Lessons from mutants of a minibinder against an Hpt domain

The target is an Hpt domain-containing protein from Phormidesmis priestleyi.

Target sequence: MDCVKIERGVVAGMDDYFSKPISKEKLKDKLTDWSEGLESDLIKRNRVNLAIDWEHLHQISDGSEEFEQELLQIFVEDTRNHLKEAQAALLKGDYDAVSRAAHHFKGASANVGLTEMQTIAGKLETDAHAQQLSEAAEMLAELADLLQGVQAFLNQV

Starting binder sequence: MNEKIMELMEEVLESLNNEEVARKAFREAIKMVLSGYDDEDYDEYERQILMGMLLRIYRLMKKKAQ

The predicted pose of the binder on its target:
């Protein structure tokens, strides 16, 4: 089948598989040729999935996947707002505001089982409390990337 | 903090016939439970009880919306 059918198959999703069998090697090549942007989002999504403490999240949700997704969506929304507050506080050199936002990040991340975010937020909180903001911009950027990964994970469901 | 969370849960239950009001109060209650970690003495047992209540309320909201 030619490239025109493949483009139409991308819109339909399943029709590409009905047209012909595809070798494992050719499938791998097509996935590798995907845009780097799509590859970047997939890597971020997989990182979040592997980093989530699913045992913890399942325990608090009593196994309700719908409730877990709602919790994570609320977490992303709330934490995104605090990220903006921390970034603004950093520009003003407001140690206390950075520390408070980081404390929120740390606690919220722990509650939903996002240990890597919890660790980064804890370091940011400690540094801000000590009035040391030299690494804060990098840590906030890392938190923003992880938060985008959680959002990308939620968009797949 | 827990007192405010309980007030929000009551608001959800009183507003089950108004989906937008109930959903807004529910989301605020969840946000406060998530941020309740900022109290160093936030009891893991207390958090589990509050989440259990919110899960039950969530299920009532979904049933009512049907």
């Amino acid at each position: 089948m030619d490239c025109v059918k493949i483009e139409r198959g991308v819109v339909a999703g399943m029709d590409d598989y009905f047209s012909k069998p595809i070798s494992k090697e050719k499938l791998k090549d097509k996935l590798t040729d995907w845009s780097e942007g799509l590859e970047s989002d997939l890597i971020k999504r997989n990182r979040v999935n592997l980093a989530i403490d699913w045992e913890h999240l399942h325990q608090i949700s009593d196994g309700s996947e719908e409730f877990e997704q709602e919790l994570l969506q609320i977490f992303v929304e709330d934490t995104r707002n605090h990220l903006k507050e921390a970034q603004a506080a950093l520009l003003k050199g407001d140690y206390d505001a950075v520390s408070r936002a980081a404390h929120h990040f740390k606690g919220a991340s722990a509650n939903v089982g996002l240990t890597e975010m919890q660790t980064i937020a804890g370091k940011l909180e400690t540094d801000a409390h000590a009035q040391q903001l030299s690494e804060a911009a990098e840590m906030l950027a890392e938190l923003a990337d992880l938060l985008q990964g959680v959002q990308a994970f939620l968009n797949q469901v | 903090m827990n007192e405010k969370i309980m007030e929000l849960m009551e608001e959800v239950l009183e507003s089950l016939n108004n989906e937008e009001v109930a959903r807004k109060a529910f989301r605020e209650a969840i946000k406060m439970v998530l941020s309740g970690y900022d109290d160093e003495d936030y009891d893991e047992y207390e958090r589990q009880i509050l989440m259990g209540m919110l899960l039950r309320i969530y299920r009532l909201m979904k049933k009512k919306a049907q």

All structures and binding effects described here are predicted by models, and none is an experimental finding.

The first mutant of the binder is Y37H/Y58I, and its predicted affinity falls sharply. In the starting design, loop residue Y37 touches target G107, while Y58 in helix 3 lies against target E66, F67 and E70 and hydrogen-bonds to E66. Isoleucine has neither a broad ring nor a hydroxyl, which may matter, but the mutant cannot be placed reliably on the target. The starting design remains the parent sequence.

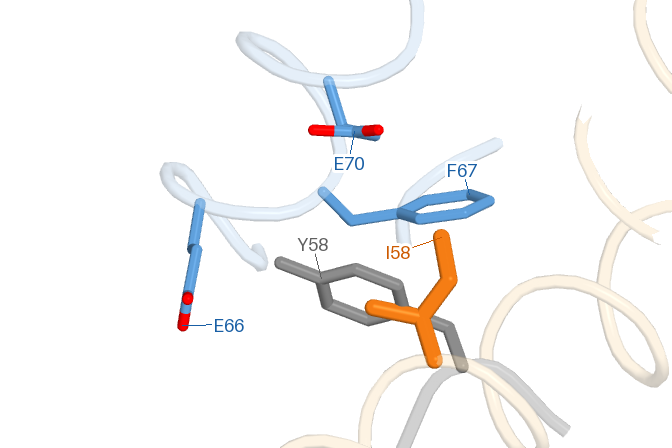
Y58I near target E66, F67 and E70, overlaid on the parent pose, with the old side chain gray, the new one orange and target residues blue. These views use one predicted model apiece and draw its polar contacts as dashes; only those that persist from model to model count as bonds in the text.

R27N/I30F/K31N/L34F is strongly disfavored by the calculation. All four sites lie in helix 2. In the parent, R27 forms salt bridges with target E70 and E77, I30 nestles against target F67, L71 and I74, K31 meets target I74 and D78, and L34 meets target F75. No dependable pose emerges, so lost charge and crowding by the new rings are only possible causes.

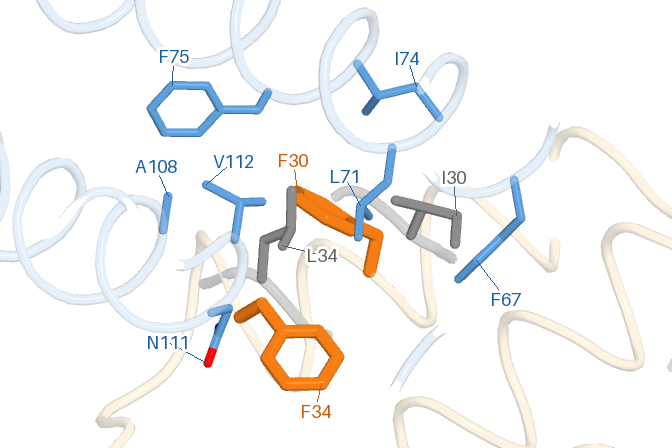
L34F and I30F with target F67, L71, I74, F75 and N111.

With L55I/R59M, in helix 3, predicted affinity is lower. Isoleucine keeps the leucine's contact with target F67 and also reaches target S61. R59 only grazes target D62 and S64, and methionine grazes S64 alone. These small differences do not explain the loss well.

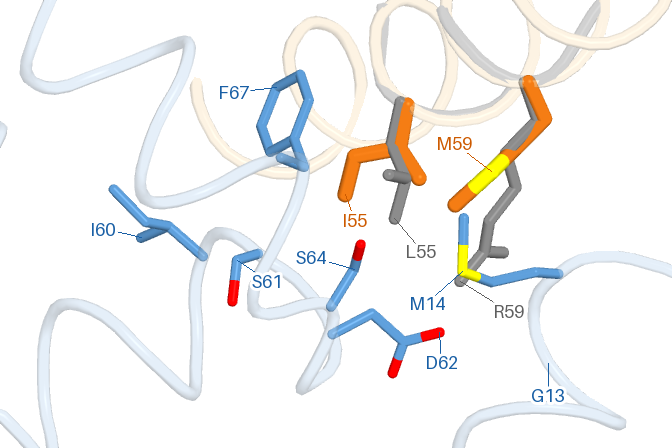
L55I and R59M with target S61, D62, S64 and F67.

F26L/R27Y/L34W/Y37L gives a predicted loss. The tryptophan spreads over target L71, I74, F75, D78, A108 and N111, but Y27 offers only a hydrogen bond to target E70 in place of the arginine's salt bridges. Neither L26 nor L37 holds a steady contact, and binder I30 loses target F67. Broader contact at one site does not guarantee a better interface overall.

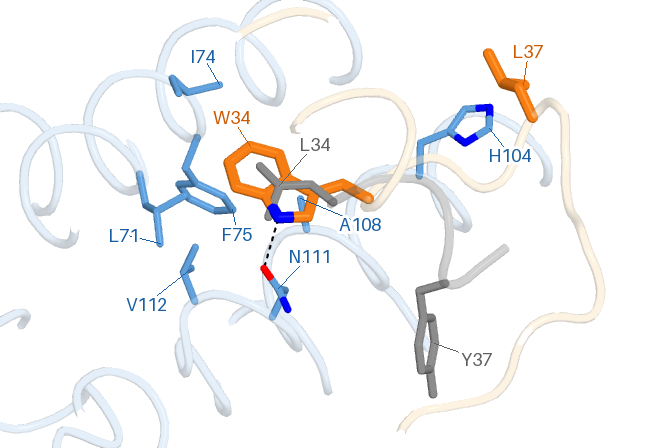
L34W and Y37L with target L71, I74, F75, A108 and N111.

Predicted affinity drops steeply for I30Y/L54Y/L55W/Y58M. In the parent all four positions face target F67, although L54 only brushes it. Three larger rings around one target side chain may be too much bulk, and the ring at 58 is gone as well. The modelled arrangement is too uncertain to test either idea.

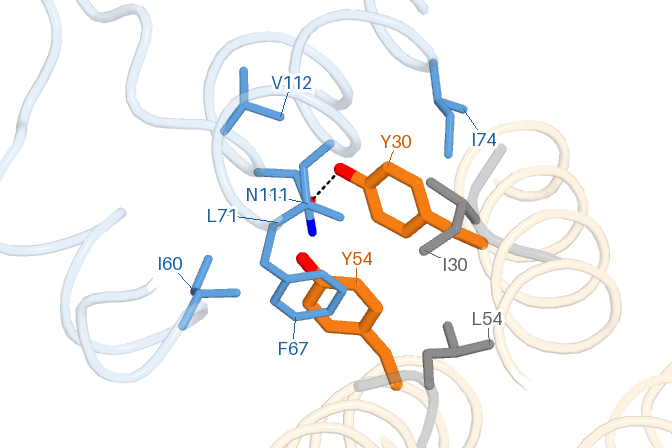
I30Y and L54Y with target I60, F67, L71 and I74.

The calculation disfavors V33H/R47D. Position 33 in helix 2 skims target N111 before and after. R47 in helix 3 lightly touches target H56, I60 and N111, whereas the shorter aspartate keeps only the last. Binder I30 again loses target F67, suggesting that peripheral replacements can disturb the central packing.

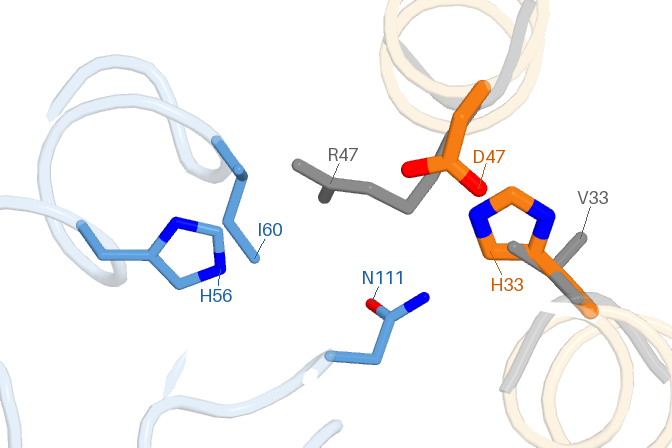
R47D and V33H with target H56, I60 and N111.

R27I/L34V/Y58E/R59H brings a large predicted loss. The binder moves to a different surface, with I27 against target W34 and L38, V34 against target L27 and K28, and E58 forming a salt bridge with target K30. H59 has no stable partner. At the original site, a glutamate at 58 would face target E66 and E70, and that repulsion may contribute to the move.

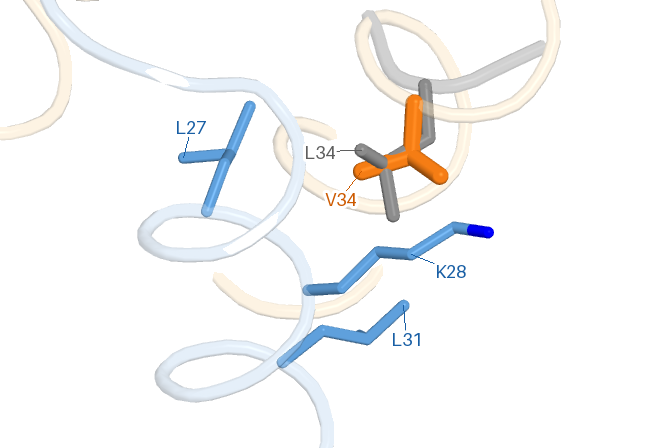
L34V with target L27, K28 and L31, the old binder overlaid on the new pose.

For F26N/L54S, predicted affinity is much lower, and no trustworthy pose is found. Both parent residues make only glancing contact with target F67, and F26 also with target E70, so direct contacts explain little. These hydrophobic side chains may support the packing between binder helices 2 and 3, a job small polar residues would do poorly.

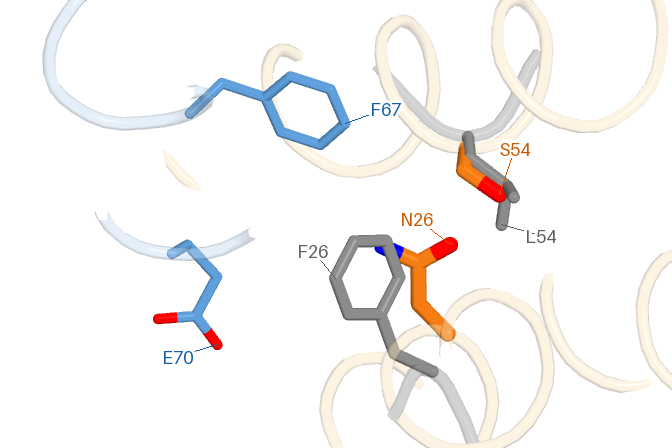
F26N and L54S with target F67 and E70.

Predicted affinity falls with R27A/K31T/R47A/L55A. Shortening R27 removes its salt bridges, and A27 and T31 hardly reach target I74. A47 stays marginal, while A55 sits against target S61 and F67. Binder F26 and Y37 gain contacts, but binder Y58 and K62 lose their polar bonds to target E66, and the L34 backbone loses its hydrogen bond to target N111. The weakened polar network plausibly outweighs the additions.

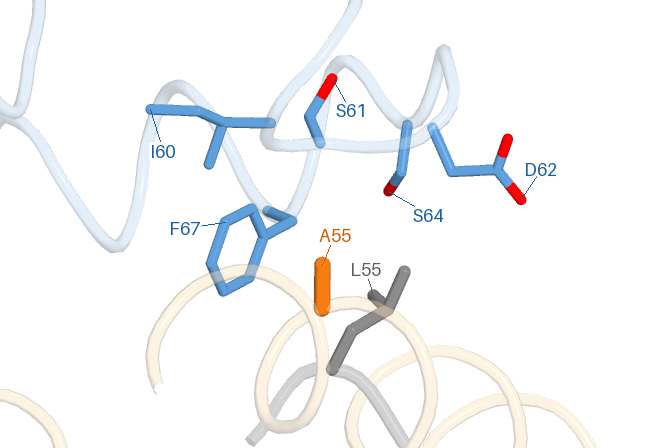
L55A with target I60, S61, D62 and F67.

L34K/L54A is heavily disfavored by the calculation. The lysine puts a charge where leucine meets target F75, and the alanine trims a hydrophobic side chain at the edge of target F67. Burying an unpaired charge is generally costly, but without a reliable model of this complex the cause stays open.

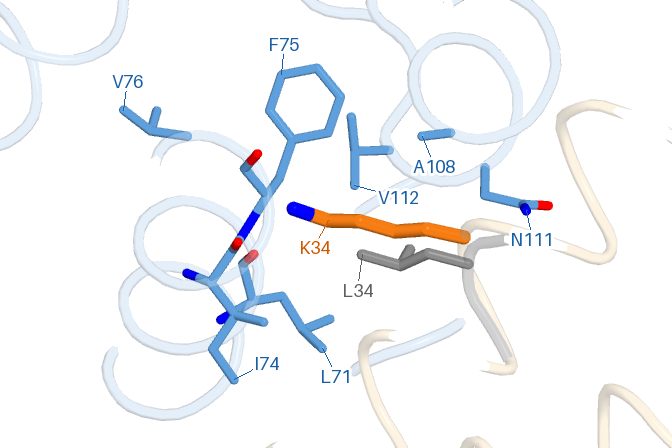
L34K overlaid on the parent pose, with target L71, I74, F75 and V112.

A large predicted loss follows F26A/I30P/D39N/L55H. Proline lacks the backbone NH that a helix needs, and here it replaces the residue touching target F67, L71 and I74. F26 and L55 also border target F67, while loop residue D39 has no lasting target contact. Distortion of helix 2 is a reasonable guess, though the binder's placement is unresolved.

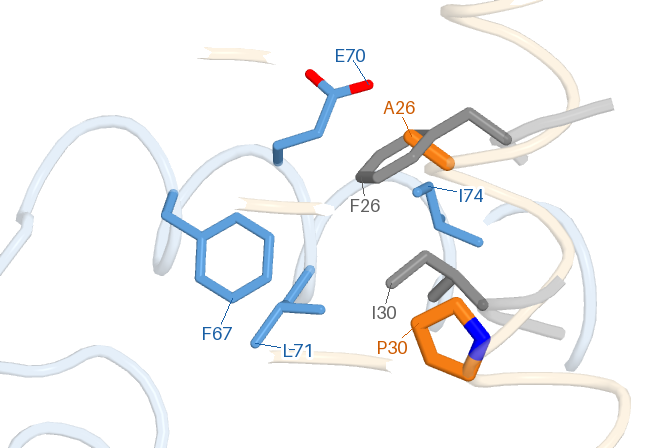
I30P and F26A overlaid on the parent pose, with target F67, E70, L71 and I74.

R27I/M51F/L54E/L55Q has far lower predicted affinity. It removes the charge that pairs with target E70 and E77, enlarges the residue lying against target F67 and L71, and places an acid and an amide beside target F67. Any of these could be responsible, and no credible pose is available to separate them.

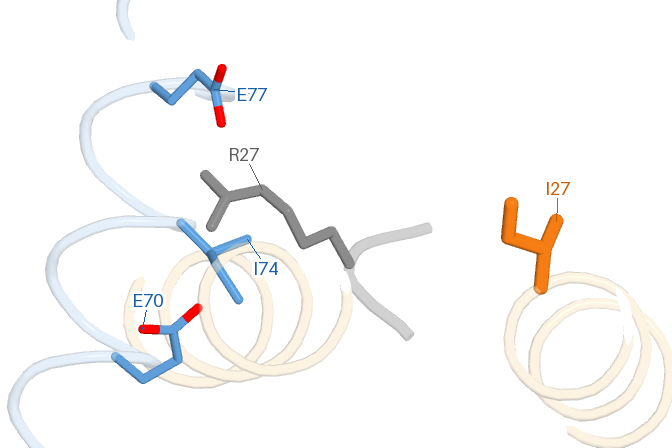
R27I overlaid on the parent pose, with target E70, I74 and E77.

R27K/M51I/L55R/Y58F is favored by the calculation. K27 keeps the contact with target I74 and the salt bridge to E77, giving up the one to E70. I51 touches target I60 and F67, where methionine touched F67 and L71. R55 still lies along target F67, extends to S61 and D62, and hydrogen-bonds to the target backbone at I60. Arginine may suit this spot because its long stem can cover a ring while its charged tip reaches a polar, acidic edge.

F58 preserves the packing against target E66, F67 and E70 without the hydroxyl, so that hydrogen bond appears dispensable in this combination. Binder F26 also settles against target I74. No single replacement can be credited, and all four are carried forward as the new parent sequence.

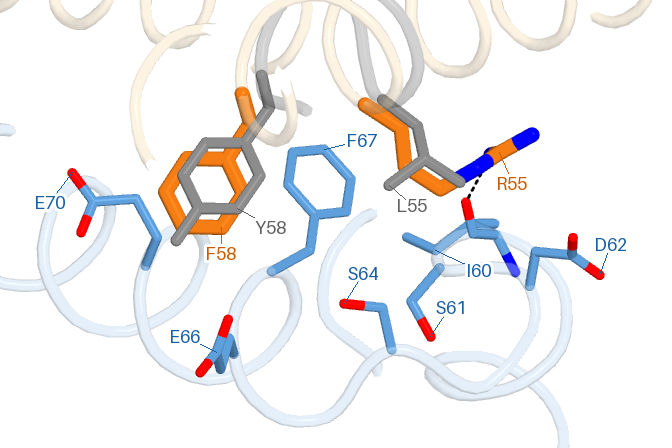
L55R and Y58F with target I60, S61, D62, E66, F67 and E70.

With R47F/Q48R, predicted affinity rises. In the parent, R47 hydrogen-bonds to target N111 and Q48 has no steady partner. Now F47 rests against target I60 and N111, and R48 hydrogen-bonds to target Q59. Covering the nonpolar I60 and reaching a new polar partner seem to outweigh the packing that binder L34 loses with target F75 and N111, and Y37 with target G107. Both replacements join the parent sequence.

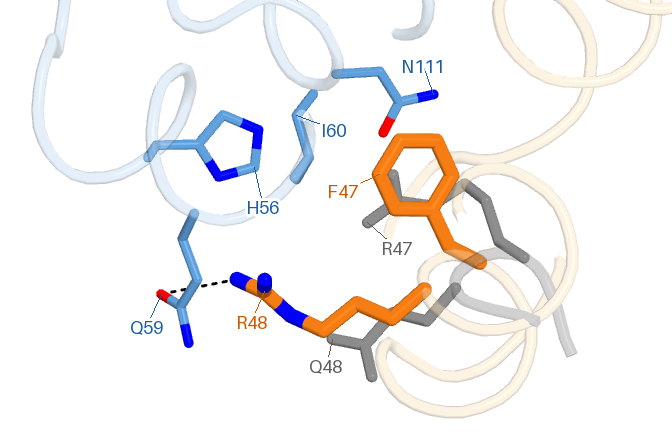
R47F and Q48R with target H56, Q59, I60 and N111.

Predicted affinity falls a long way with F26M/F47Y. The tyrosine keeps the contacts with target I60 and N111 and adds a hydrogen bond to the N111 backbone. M26, however, loses the phenylalanine's hold on target I74, and binder I30 loses target F67. The contacts point toward position 26, although neither replacement is tested alone.

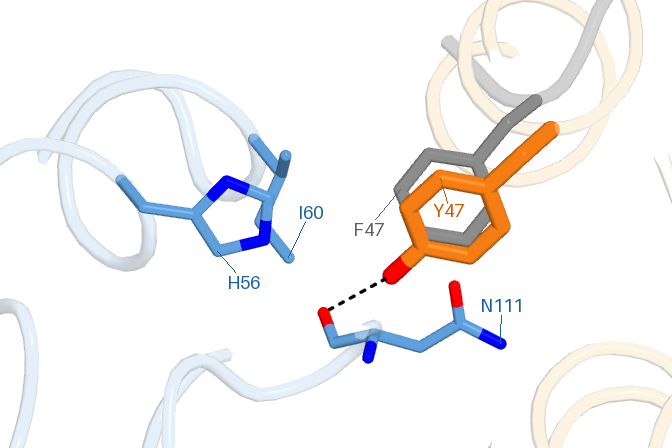
F47Y with target H56, I60 and N111.

D43T/L54S shows a predicted loss. Loop position 43 stays clear of the target, and S54 makes firmer contact with target F67 than leucine did. Binder R23 gains a salt bridge to target E70, and F26 gains target F67 and E70. Meanwhile binder I30 loses target F67, and K31 loses target I74 and D78. The smaller residue at 54 may let helix 2 shift unfavorably.

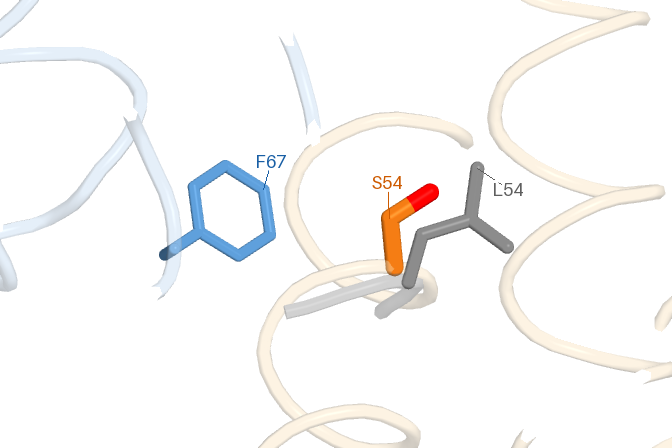
L54S beside target F67.

The calculation strongly disfavors L34R/E44D/F47Y/F58S. Arginine replaces a leucine that now touches target V112, and serine removes the ring covering target E66, F67 and E70. Position 47 gains a hydroxyl near target I60 and N111, while 44 has no steady contact in the parent. Lost hydrophobic packing is a likely cause, but the resulting pose is unreliable.

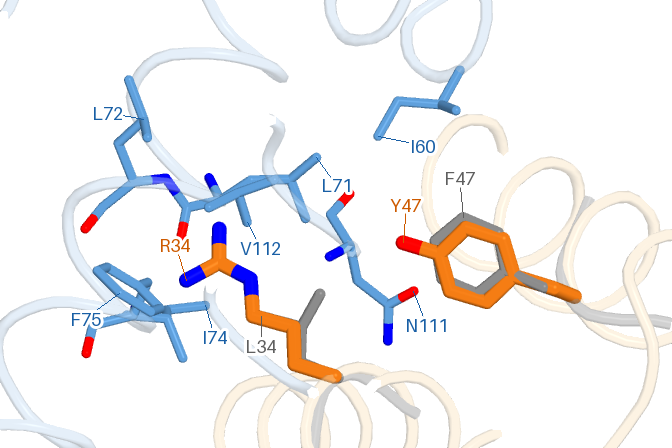
L34R and F47Y overlaid on the parent pose, with target I60, F75, N111 and V112.

F26E/I30L/D38L/L54Y leaves predicted affinity much lower. It puts an acid beside target I74, reshapes the side chain meeting target F67, L71 and I74, makes the loop residue at target G107 nonpolar, and adds bulk near F67. The model cannot settle on a binding arrangement, so the individual effects are unknown.

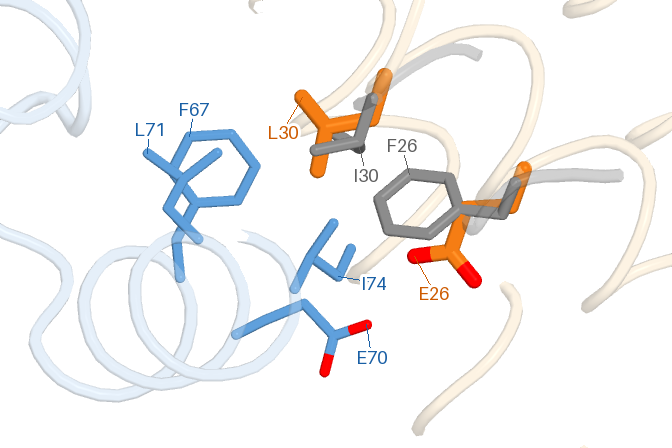
I30L and F26E with target F67, E70, L71 and I74.

The best design overall carries R27K/R47F/Q48R/M51I/L55R/Y58F. Its predicted affinity is much higher than that of the starting design, and its interface is modelled with confidence.

Final binder sequence: MNEKIMELMEEVLESLNNEEVARKAFKEAIKMVLSGYDDEDYDEYEFRILIGMLRRIFRLMKKKAQ

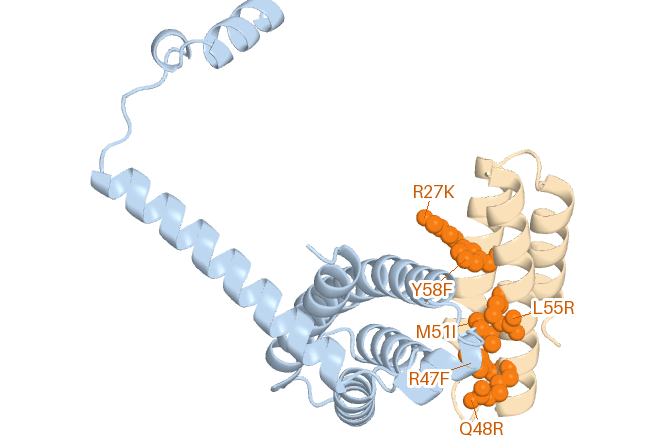
The final complex, with the target pale blue, the binder pale orange and side chains that differ from the start as orange spheres.

The predictions favor a hydrophobic center over target F67, L71 and I74, supplied by binder F26, I30, I51 and F58. Binder I30 touches all three, and every mutant in which it is seen to lose F67 is disfavored. Binder L34 meets target V112 and hydrogen-bonds through its backbone to N111, while F47 covers target I60 and N111 and D38 touches target G107.

Around this center, the predictions favor long, positively charged side chains. Binder K27 pairs with target E77 and K62 with target E66. Binder K31 lies against target I74 and D78, R55 spans target F67, S61 and D62, and R48 reaches target Q59.

The calculations argue for keeping F26, I30, L34 and L54, a positive charge at 27 and an aromatic ring at 58. They argue against proline in helix 2, charges in the hydrophobic center and several added rings crowded around target F67. Because every mutant combines replacements, these preferences are inferences from patterns and do not establish the effect of any one residue.